This site on an ArsR family transcriptional regulator poses a mixed chemical problem. Its mostly helical surface sets leucine, isoleucine, valine and methionine beside charged side chains, so a binder must cover the hydrophobic groups while compensating any charge it shields from water. All structures and binding outcomes here are computed, not measured.

Target sequence: MSTSKSEDSNVMSIVSKLIRVLQDSVKVEVIMTLVNEDMASFRLLSRRLRVNHKKLKSNLKPLLSCGIIEEVQIKVADGRVYRAYRLRDEAKRVLQKLLEEPAP

Starting nanobody: QVQLVESGGALVQPGGSLRLSCAASGFTITNAYLRWYRQAPGKEREWVAGMLVALGTTSYEDSVKGRFTISRDDARNTVYLQMNSLKPEDTAVYYCNVFRRRSYWGQGTQVTVSS

Numbering is sequential along each chain, with no antibody scheme. At the start, binder Y33, R35 and W47 surround target E29, CDR2 lies against hydrophobic residues, and CDR3 reaches target N36 and E101. Each candidate is compared with the parent, the best design so far.

## Candidate 1: T57F

T57F is predicted to impair binding and is dropped. In CDR2, the threonine rests against target L22, whereas phenylalanine meets Q23, D24 and V28, and binder L52 loses target L99. The ring may be too bulky to fit without shifting the loop.

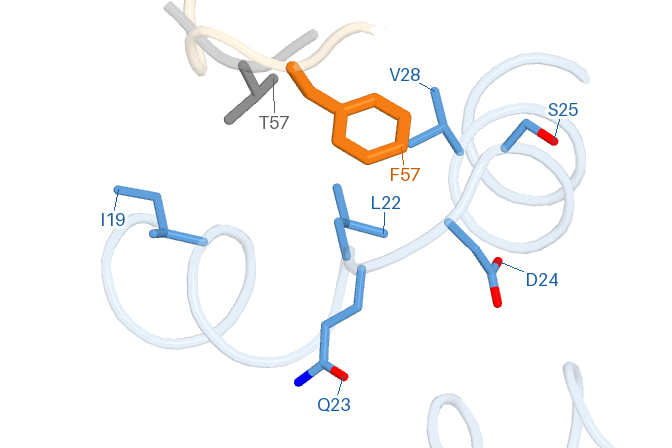
T57F, with the old side chain in gray, the new one in orange, and target residues including L22, Q23, D24 and V28 in blue. These views use one predicted model apiece and draw its polar contacts as dashes; the discussion ignores those that don't recur across predictions.

## Candidate 2: A32G/Y33F

A32G/Y33F gives a poorer predicted binder, so the parent stays. In CDR1, A32 only grazes target L98 and L99, while Y33 lies against V28, E29 and M32 and hydrogen-bonds to E29. The variant cannot be placed reliably. The missing hydroxyl or glycine's flexibility could be responsible, and the pair does not separate them.

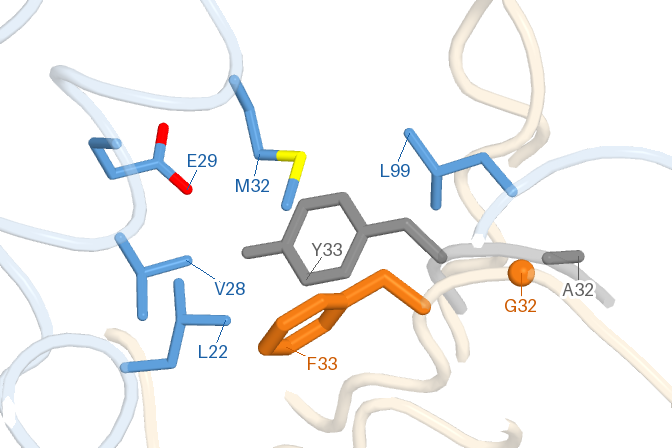
A32G/Y33F near target V28, E29, M32 and L99.

## Candidate 3: I29L/S103E

I29L/S103E is superior by the score and becomes the parent. Neither position, in CDR1 and CDR3 respectively, holds a consistent target contact before or after. Elsewhere, binder N31 gains target L99, binder R100 loses it, and the backbone of binder R101 gives up its hydrogen bond to target N36. These shifts do not clearly explain the gain, and neither swap can be credited alone.

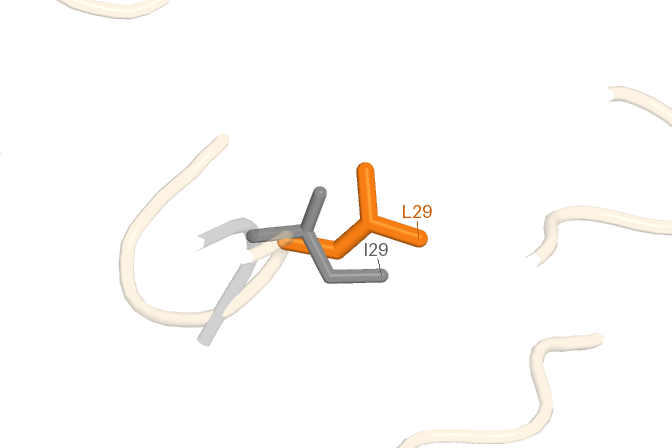
I29L, with no target residue near enough to draw.

## Candidate 4: R101S

R101S is predicted to improve binding and is kept. The CDR3 arginine only brushes target N36, but serine hydrogen-bonds to target E101. Binder R100 regains target L99, while binder N31 loses its contact and hydrogen bond with target E100. A short, well-placed donor seems more useful here than a long, loosely engaged cation.

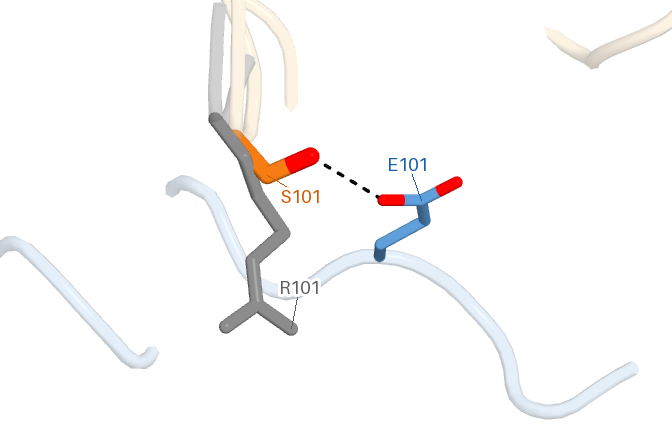
R101S beside target E101.

## Candidate 5: Y33L

Y33L makes a far poorer predicted binder and is discarded. The parent's tyrosine covers target V28 and M32 and hydrogen-bonds to E29, and no dependable binding geometry emerges with leucine. Hydrophobicity alone apparently cannot replace a flat ring with a polar tip.

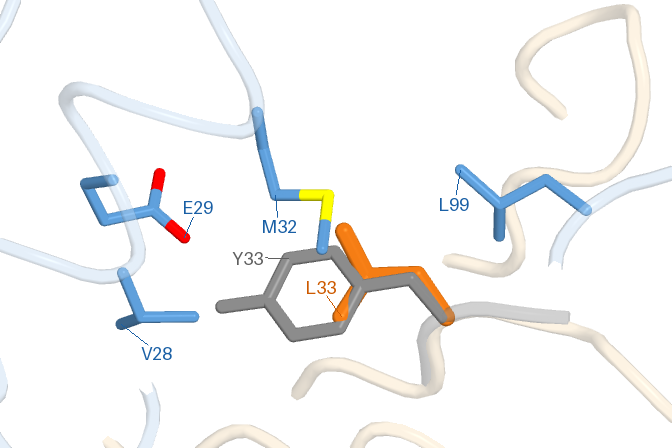
Y33L laid onto the parent's pose, near target V28, E29 and M32.

## Candidate 6: R35F

By the score, R35F is far inferior, and the parent stands. The swap removes a CDR1 salt bridge to target E29 and leaves the binder's placement uncertain. Phenylalanine cannot balance a carboxylate, which probably makes E29 costly to bury.

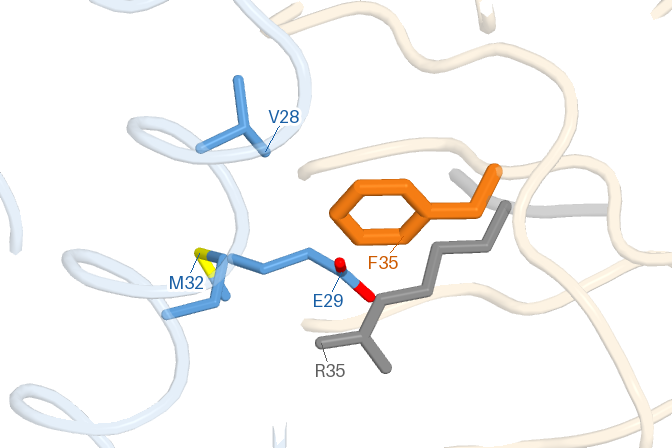
R35F near target V28, E29 and M32.

## Candidate 7: L55M/S59H

L55M/S59H is predicted to impair binding severely and is not kept. In CDR2, position 55 retains target I19 but trades L98 for L22. S59 touches only target Q23, whereas histidine adds S25, V28 and a hydrogen bond to the L22 backbone.

The effects spread: binder L52 loses target L99, binder T57 loses target I19, binder N31 regains its hydrogen bond to target E100, and target R50 shifts its packing from binder E44 to E46, forming a salt bridge there. The new contacts may come at the price of a poorer overall fit, though neither swap is isolated.

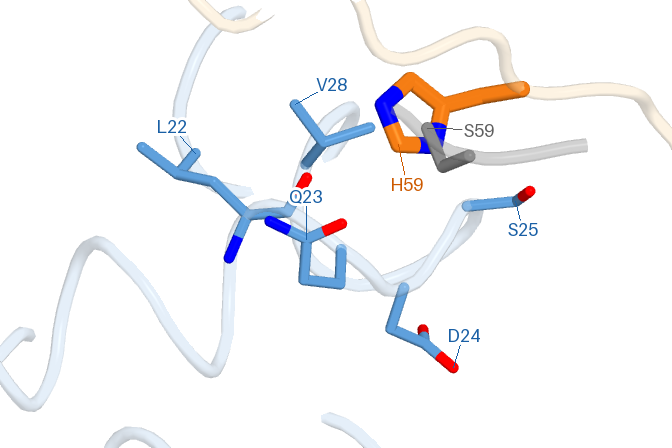
S59H among target L22, Q23, S25 and V28.

## Candidate 8: Y33R

With Y33R, the design is a much poorer predicted binder, so tyrosine stays. Its ring contacts target V28 and M32 and its hydroxyl bonds to E29, while arginine yields no trustworthy pose. Arginine could in principle pair with E29, but it may cover the hydrophobic surface badly or repel binder R35.

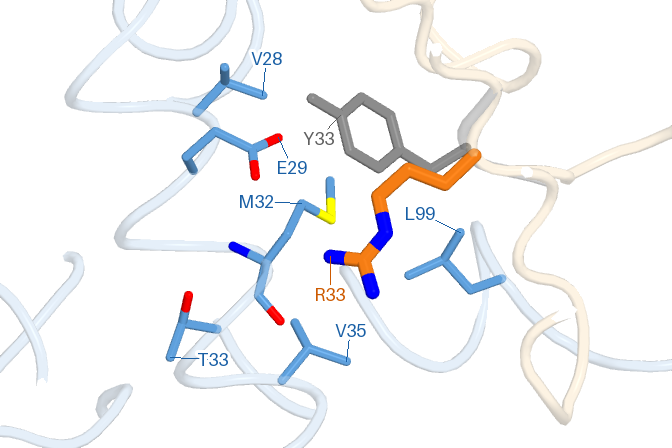
Y33R overlaid on the parent's pose, near target V28, E29 and M32.

## Candidate 9: L52V

L52V yields a better predicted binder and is carried forward. The CDR2 leucine contacts target M32 and L99, whereas valine sits against L22, and binder F99 now reaches target M32. The shorter side chain plausibly lets neighbouring hydrophobic groups settle together more closely.

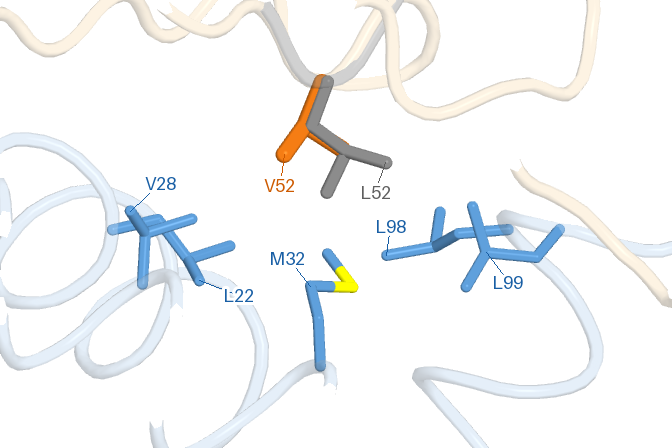
L52V among target L22, M32 and L99.

## Candidate 10: T30R/Y33R

T30R/Y33R is far inferior by the score and is set aside. In CDR1, T30 only skims target P102, while Y33 engages V28, E29 and M32. The variant has no reliable placement. Y33R was already very costly alone and probably accounts for this, leaving the effect of T30R unknown.

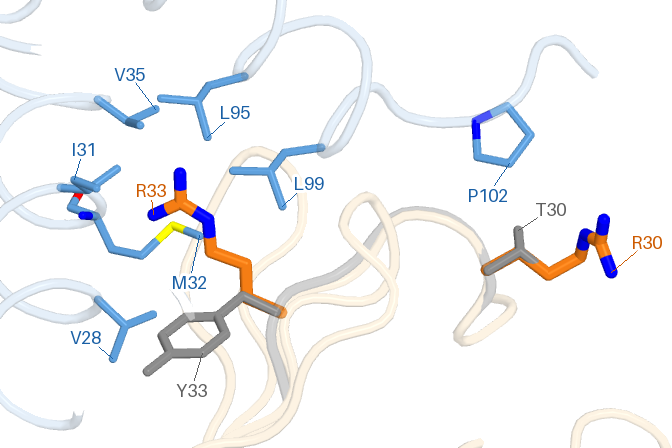
T30R/Y33R laid onto the parent's pose, near target V28, M32, L99 and P102.

## Candidate 11: T57V

T57V leaves predicted binding about the same, and the parent is retained. Threonine now contacts target I19 and Q23, and valine keeps both and adds L22. The two have similar branched shapes, suggesting that size matters more here than the hydroxyl.

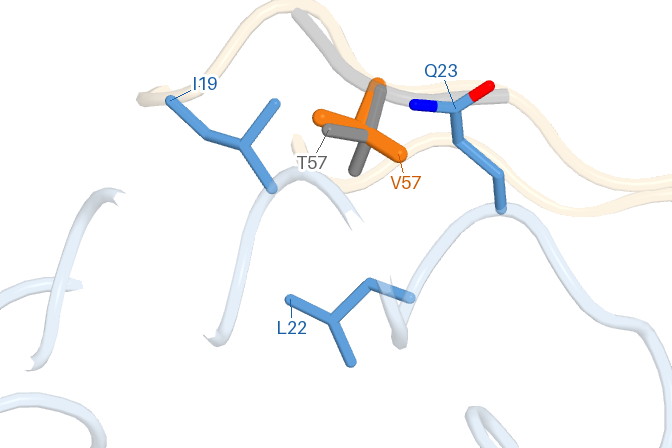
T57V beside target I19, L22 and Q23.

## Candidate 12: Y33V/F99Y

Y33V/F99Y is predicted to impair binding greatly and is dropped. In the parent, Y33 bonds to target E29 and covers V28 and M32, while CDR3's F99 lies against target M32, N36 and L99. Neither replacement can be located with confidence. Losing Y33 is the likelier cause, given the single swaps there, but F99Y may contribute.

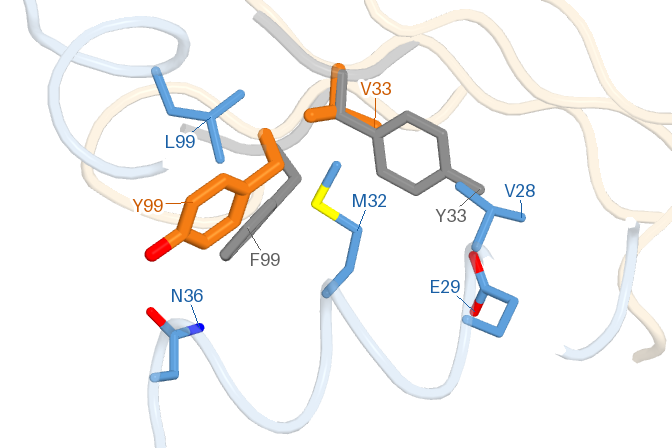
Y33V/F99Y overlaid on the parent's pose, near target V28, E29, M32, N36 and L99.

## Candidate 13: R102N

R102N is roughly level by the score and is not adopted. Neither side chain at this CDR3 position keeps a target contact, so the charge appears dispensable.

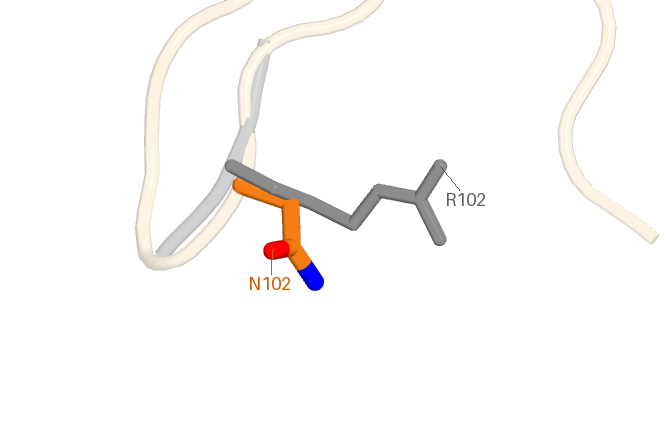
R102N, with no target residue close enough to show.

## Candidate 14: S59I

A far poorer predicted binder results from S59I, so serine stays. Position 59 moves from target Q23 to V28. Binder L55 and T57 both lose target I19, and T57 also loses Q23, although binder T30 gains target P102. As may be true of histidine, the extra bulk seems to pull CDR2 away from I19.

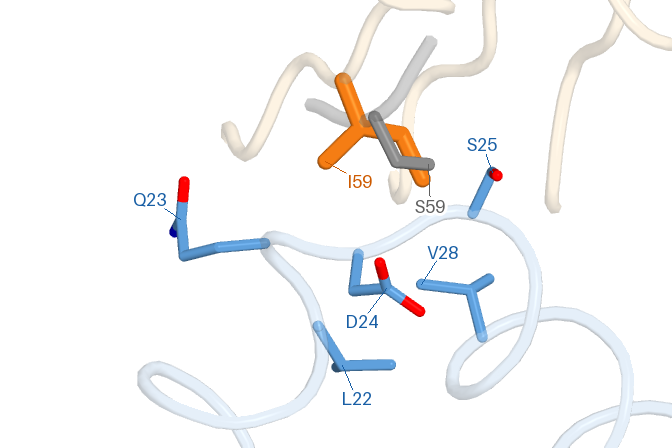
S59I near target Q23, S25 and V28.

## Candidate 15: T58K

Predicted binding is essentially unchanged by T58K, and the parent remains. This CDR2 threonine has only glancing contact with target L22 and Q23, and lysine merely grazes Q23. The position probably contributes little to the interface.

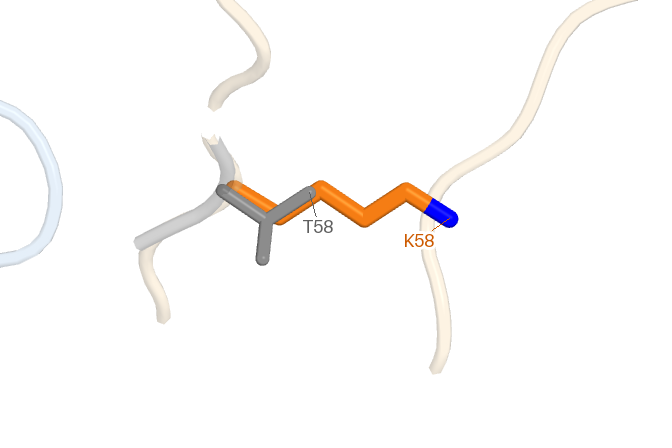
T58K, with no target residue within drawing range.

## Candidate 16: T57D

T57D is much inferior by the score and is rejected. Threonine rests on target I19 and Q23, whereas aspartate gives no convincing pose. A likely cause is the cost of stripping water from a carboxylate beside hydrophobic residues.

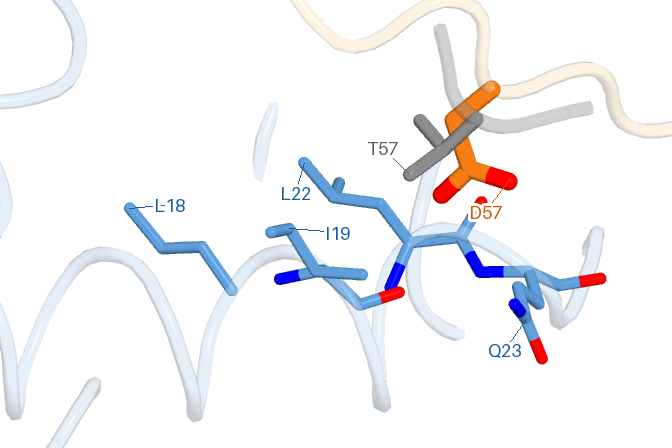
T57D near target L18, I19, L22 and Q23.

## The resulting design

The best design is candidate 9, which carries I29L/L52V/R101S/S103E. It is a far better predicted binder than the start, and its interface is modelled with confidence.

Final sequence: QVQLVESGGALVQPGGSLRLSCAASGFTLTNAYLRWYRQAPGKEREWVAGMVVALGTTSYEDSVKGRFTISRDDARNTVYLQMNSLKPEDTAVYYCNVFRSREYWGQGTQVTVSS

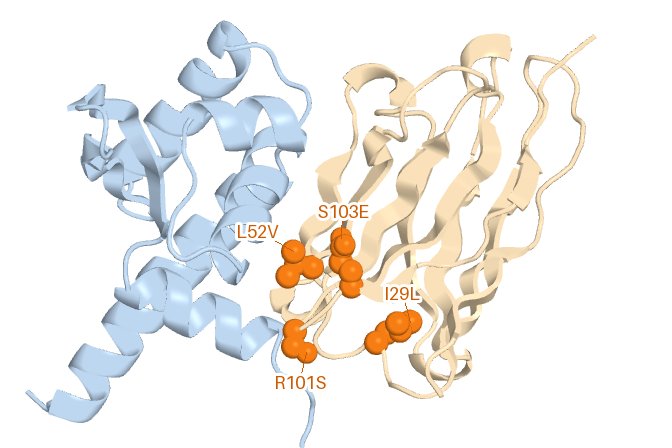
The final complex, with the target in pale blue, the binder in pale orange, and side chains that differ from the start as orange spheres.

## What the target wants

The predictions favor a polar cluster around target E29: tyrosine at binder 33, whose ring also covers target V28 and M32, and arginine at 35 for the salt bridge. Binder W47 completes the cluster, and binder E44 and R100 form salt bridges with target R50 and E101, though no swap tests these three.

On the hydrophobic surface, they favor compact CDR2 residues: valine at 52, threonine or valine at 57, and serine at 59. Binder L55 and F99 supply further packing, and serine at 101 offers target E101 a hydrogen bond. I29L/S103E helps as a pair for unclear reasons, while positions 58 and 102 tolerate the swaps tried. The changes to avoid are replacing Y33, removing the charge at 35, adding bulk at 57 or 59, and placing an acid at 57.